Researcher: The target is a bacterial PIN domain-containing protein.

Target sequence: MICYAVIDTNVLVSALLSSHDDAATVQVVGKLFSGEVIPLLSKEILREYAEVLRRKKFGFSEETVSSLIYVIKKYGEMLAPTPTGEILPDMKDLPFYEVVLEKGEEEAYLVTGNLKHFPIKPFIVTAREFLDILNGNK

Starting minibinder sequence: NLSGLSEKEVQREIRKIFAPADVRMEEIKAKYKRTGMGARRFVKEMLDAIITAHKLARELREAAAQ

Structure prediction before any mutation:
């Protein structure tokens, strides 16, 4: 089964920092790379990936960041979402919420490490919850 | 010496650099499905396949700018 998801930047950061093979965020990125999950993107989301992943505190090399973004873009689906007028606890999260709404609440998930930044919705999930959903659909 | 290449020629050479990386990525995906390697190793191998292409592309752009 093919699944669509918007991936919050913190999921990518966690995956790159993890030393554990079975970490949920690592497994989610693995599914993006394998084609089991199609990342949903926008210009705004890619801009945030590029900015946040390059923050000095994380220590990622330029080539690592560029390579991650290359693969995500190669396998991803670009959307140009309509502004919603919604207000979130942190407005920097709005581009992610708008893309999942544009694709459709029954068509896609938003995967985040910060559930408290979003409305409580069945399609807004943690990486672990997302993996449980995918495995339960088999 | 790649000095003096047009932007169109540079883009063509960059596409040639990434084409083998794209093939290697598909080989790694097939290996992942066949062997069931761990997700962390799979992600690392996929990124490593593209990192070399980025290094070569940067070197080509630097040479073309001379």

Modeller: Every structure and binding outcome here is a computational prediction, and none comes from an assay.

Researcher: The first mutation is A39→K, in the binder's second helix, where alanine rests against the target's V26 and Q27. What happens?

Modeller: Predicted affinity is lower, so the starting design remains the incumbent, the best design so far. Lysine keeps Q27, but both it and the binder's R40 lose touch with V26. A long, charged side chain may be a poor partner for that hydrophobic valine.

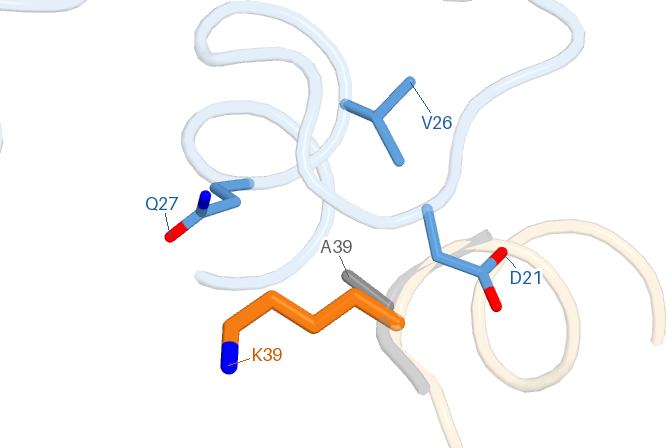
A39→K near the target's D21, V26 and Q27, with the old side chain gray, the new one orange and target residues blue. These views use one predicted model apiece and draw its polar contacts as dashes; a bond that most other predictions lack is treated as absent in the text.

Researcher: In the binder's first helix, D22 hydrogen-bonds to the target's Y70 and lies against K74, forming a salt bridge. What does D22→H do?

Modeller: The variant is about level by the score, and the incumbent stays. Histidine hydrogen-bonds to Y70 and leans on its ring but gives up K74, while the binder's E26 and I51 also shed contacts. The added ring contact may offset those losses.

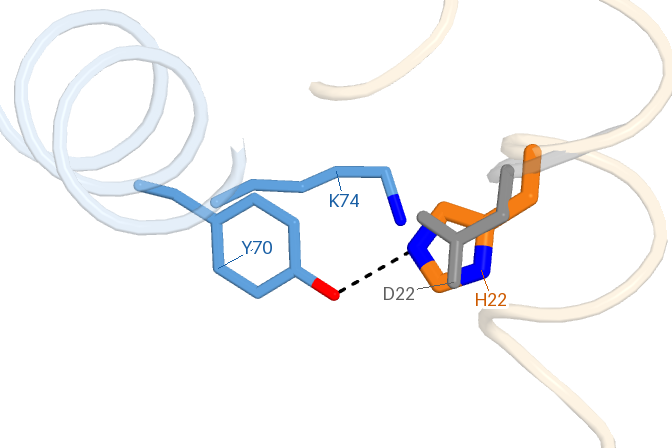
D22→H beside the target's Y70 and K74.

Researcher: The binder's R40, in helix 2, hydrogen-bonds to the backbone of the target's S18 and touches S19, D21 and V26. How does R40→W fare?

Modeller: Predicted affinity is essentially unchanged, so arginine stays. Tryptophan preserves all those contacts, and binder positions 39 and 40 gain backbone hydrogen bonds with D21. This target loop apparently does not need a positively charged partner.

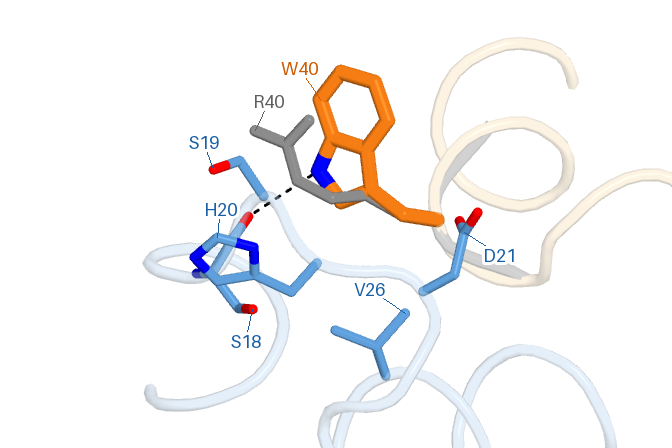
R40→W with the target's S18 to D21 loop and V26.

Researcher: And R40→L, which puts a plain hydrocarbon where arginine meets that loop?

Modeller: It is expected to bind about as well as the incumbent and is not adopted. Leucine loses the bond to the target's S18, keeps the other neighbours, and adds H20 and a backbone hydrogen bond with D21. The S18 bond therefore looks replaceable.

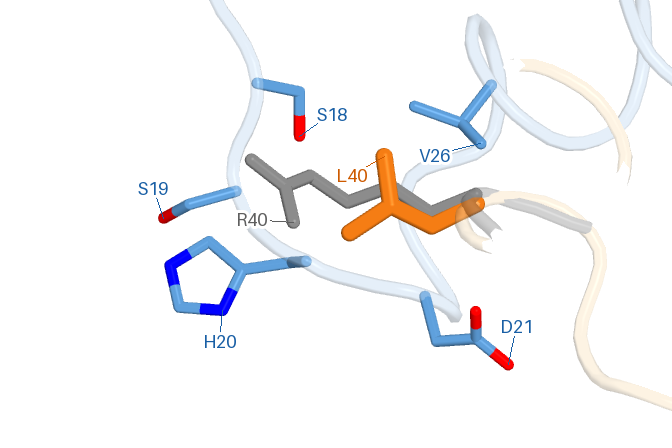
R40→L alongside the target's S18, S19, H20, D21 and V26.

Researcher: E26→D shortens a helix 1 side chain that hydrogen-bonds to the target's Y75. Does that matter?

Modeller: Predicted affinity hardly moves, and the incumbent is retained. Aspartate, one carbon shorter, makes no lasting contact with the target. That suggests the bond contributes little, perhaps because water can satisfy the same groups.

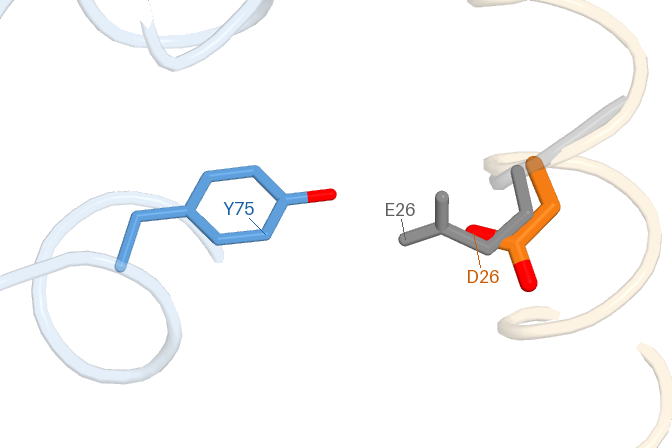
E26→D near the target's Y75.

Researcher: The binder's M25, also in helix 1, sits against the target's V71, K74 and Y75. What comes of M25→W?

Modeller: This variant is expected to be a weaker binder and is set aside. Tryptophan keeps those neighbours and reaches Y70, but the binder's D22 and E26 lose their hydrogen bonds to the target's tyrosines, and its K29 leaves the target's S34. The rigid double ring probably fits only by disturbing nearby residues.

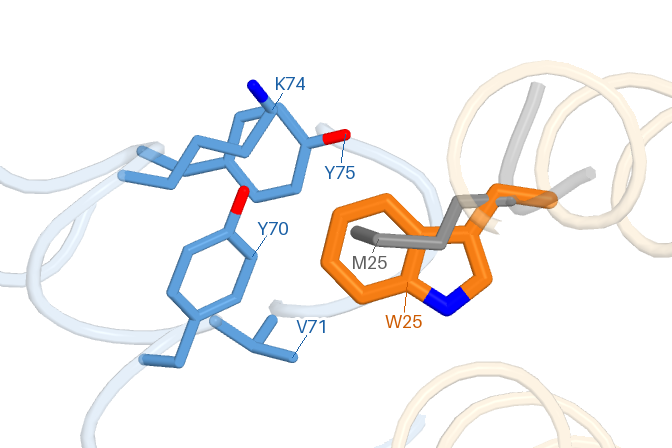
M25→W among the target's Y70, V71, K74 and Y75.

Researcher: What about M25→Y, a smaller aromatic in methionine's place against V71, K74 and Y75?

Modeller: It is inferior by the score, so methionine stays. Tyrosine hydrogen-bonds to the backbone of the target's F33 and touches Y75, but loses V71 and K74. The binder's K29 also parts from Y75. Both results at this position suggest that a flexible chain suits the surface better than a ring.

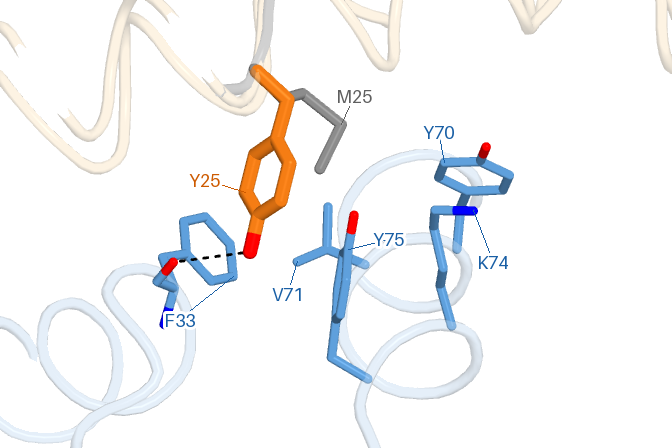
M25→Y with the target's F33, Y70, V71, K74 and Y75.

Researcher: R40→E reverses the charge of the binder residue beside the target's S18, S19, D21 and V26. What is predicted?

Modeller: There is no appreciable change in predicted affinity, and the incumbent stands. Glutamate touches S19, H20 and D21, with backbone-mediated hydrogen bonds to the latter two. These may compensate for placing its negative charge near that of D21.

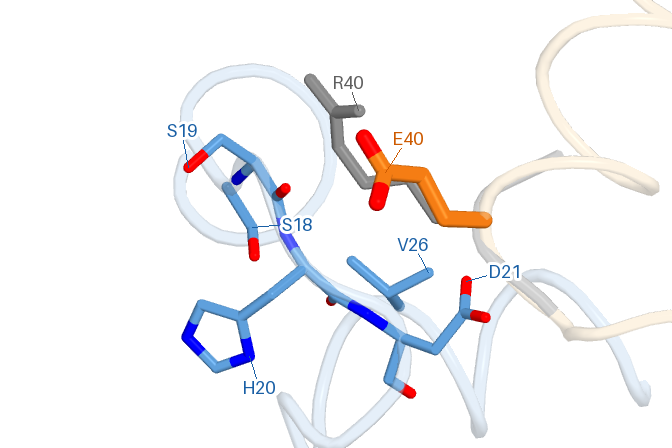
R40→E at the target's S18 to D21 loop, with V26 also drawn.

Researcher: In helix 2, the binder's V43 contacts the target's V29 and F33. How does V43→M compare?

Modeller: The two designs are roughly tied by the score, so valine is kept. Methionine holds both contacts and extends to the target's A15, while the binder's K33 and R40 gain interactions with S34 and D21, respectively. There seems to be room for a longer hydrophobic chain, but the contacts do not explain the lack of benefit.

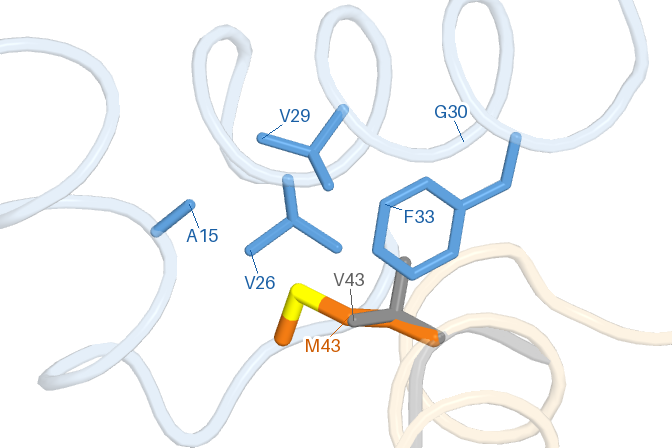
V43→M facing the target's A15, V29 and F33.

Researcher: The binder's L47, a turn along that helix, nestles against the target's F33, S67 and L68. What follows from L47→Y?

Modeller: Predicted affinity is far lower, and the mutation is dropped. Tyrosine retains those partners and adds L16 and T64. However, the binder's I51 loses T64, and both I51 and H54 lose hydrogen bonds to S67. The likely problem is fitting a bulky ring and polar hydroxyl into a largely hydrophobic site.

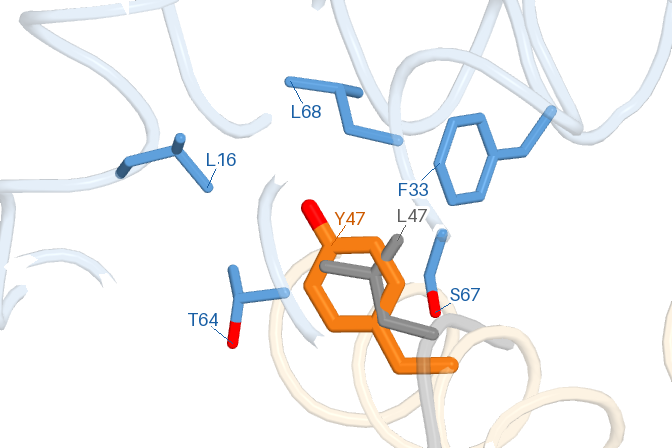
L47→Y amid the target's L16, F33, T64, S67 and L68.

Researcher: A39→V enlarges the binder alanine that touches the target's V26 and Q27. Where does that leave things?

Modeller: Expected affinity is about the same, so the incumbent carries on. Valine trades Q27 for D21 but, unlike lysine, keeps V26, which may be why it is tolerated. The binder's I51 and H54 lose the same contacts as with L47→Y, so those losses alone are unlikely to explain that variant's large drop.

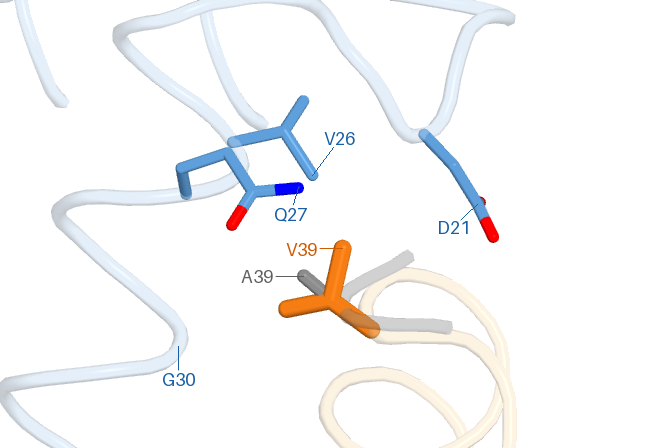
A39→V near the target's D21, V26, Q27 and G30.

Researcher: The binder's F42, in helix 2, lies across the target's G30, F33 and S34. What is the effect of F42→V?

Modeller: It is expected to reduce affinity sharply, so phenylalanine remains. Valine reaches only F33. Because glycine has no side chain, G30 probably leaves a hollow on the target helix that a broad ring can cover and a short branch cannot.

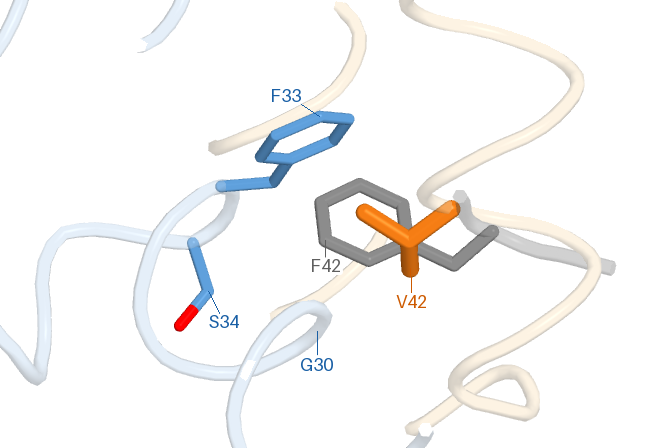
F42→V opposite the target's G30, F33 and S34.

Researcher: L47→K puts a charge where the binder's leucine meets the target's F33, S67 and L68. How does it do?

Modeller: The variant is expected to be a much weaker binder and is discarded. Lysine abandons all those partners and touches only T64, plausibly because burying its charge would be costly. Together with the tyrosine result, this points to a site that prefers a medium-sized, nonpolar side chain.

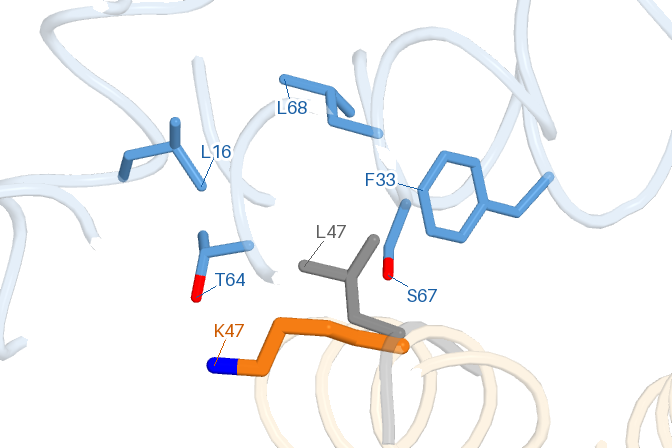
L47→K with the target's L16, F33, T64, S67 and L68.

Researcher: Back in helix 1, the binder's K29 rests on the target's S34 and Y75. What does K29→R bring?

Modeller: Predicted affinity is higher, and this variant becomes the incumbent. Arginine keeps Y75 and hydrogen-bonds to the backbone of the target's F33 and S34, while the binder's M25 gains contact with Y70. Its guanidinium group can donate several hydrogen bonds at once, which probably suits the free carbonyls at the end of that target helix.

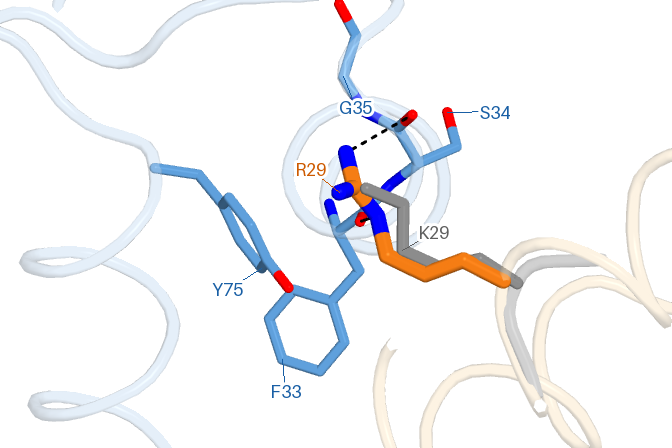
K29→R beside the target's F33, S34, G35 and Y75.

Researcher: With R29 in place, I50→A trims a helix 2 residue that touches the target's S67 and Y70. What is the result?

Modeller: It is superior by the score, so the incumbent now carries both mutations. Alanine gives up Y70, stays against S67 and gains a backbone hydrogen bond with it. The smaller side chain may let the binder and target helices settle closer together, and alanine also favors helix formation.

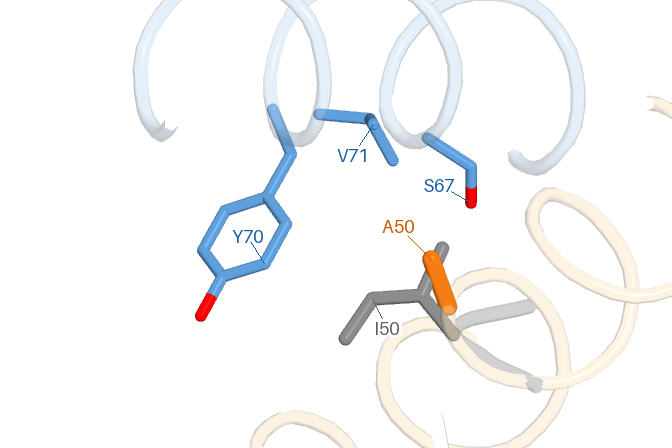
I50→A next to the target's S67, Y70 and V71.

Researcher: On that background, L56→M changes a helix 2 residue with no persistent target contact. Is there an effect?

Modeller: Predicted affinity is much the same, so leucine stays. Methionine does not engage the target either, which probably accounts for the tie, although the binder's A39 loses its contact with the target's V26.

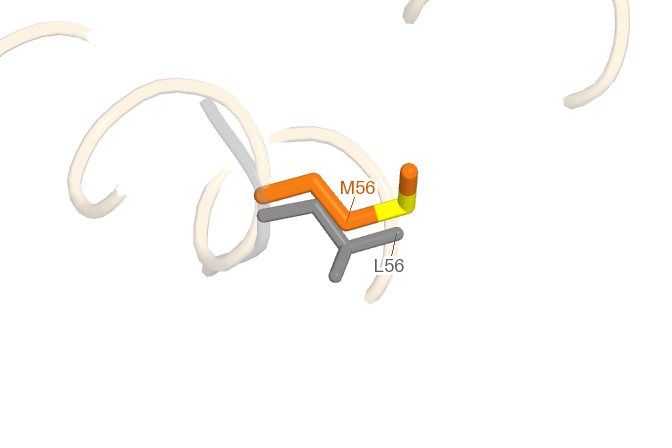
L56→M, with no target residue near enough to be drawn.

Researcher: Which design comes out best overall?

Modeller: It is the starting design with K29→R and I50→A. It is expected to be a stronger binder than the original, and its interface is predicted with confidence.

Final sequence: NLSGLSEKEVQREIRKIFAPADVRMEEIRAKYKRTGMGARRFVKEMLDAAITAHKLARELREAAAQ

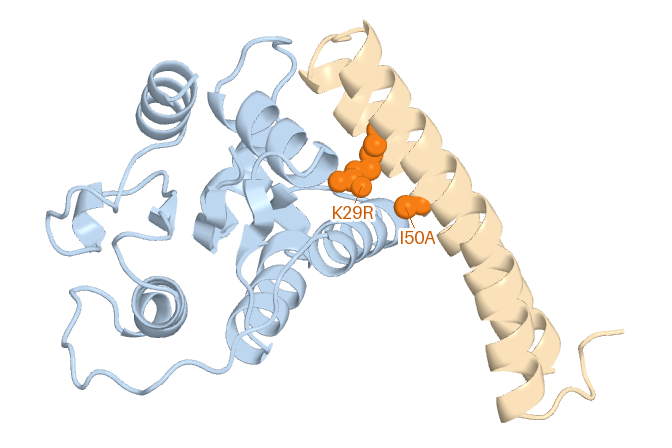
The whole final complex, with the target pale blue, the binder pale orange and the side chains from K29→R and I50→A as orange spheres.

Researcher: What does this target want from a binder?

Modeller: The predictions favor a hydrophobic core around the target's F33, formed by the binder's F42, V43, M46 and L47. Positions 42 and 47 are the most sensitive of those changed: keep a broad ring at 42 and leucine at 47. Beside that core, flexible methionine at binder position 25 suits the target's V71, K74 and Y75. The predictions also favor arginine at 29, to bond with the target backbone at F33 and S34, and a small alanine at 50, against the target's S67.

Elsewhere the binder has more freedom. Position 40 accepts aromatic, aliphatic or acidic side chains, and the single replacements at 22, 26, 43 and 56 make little predicted difference. The changes to avoid, on these predictions, are lysine at 39, large aromatics at 25 and, above all, a short valine at 42 or tyrosine or lysine at 47.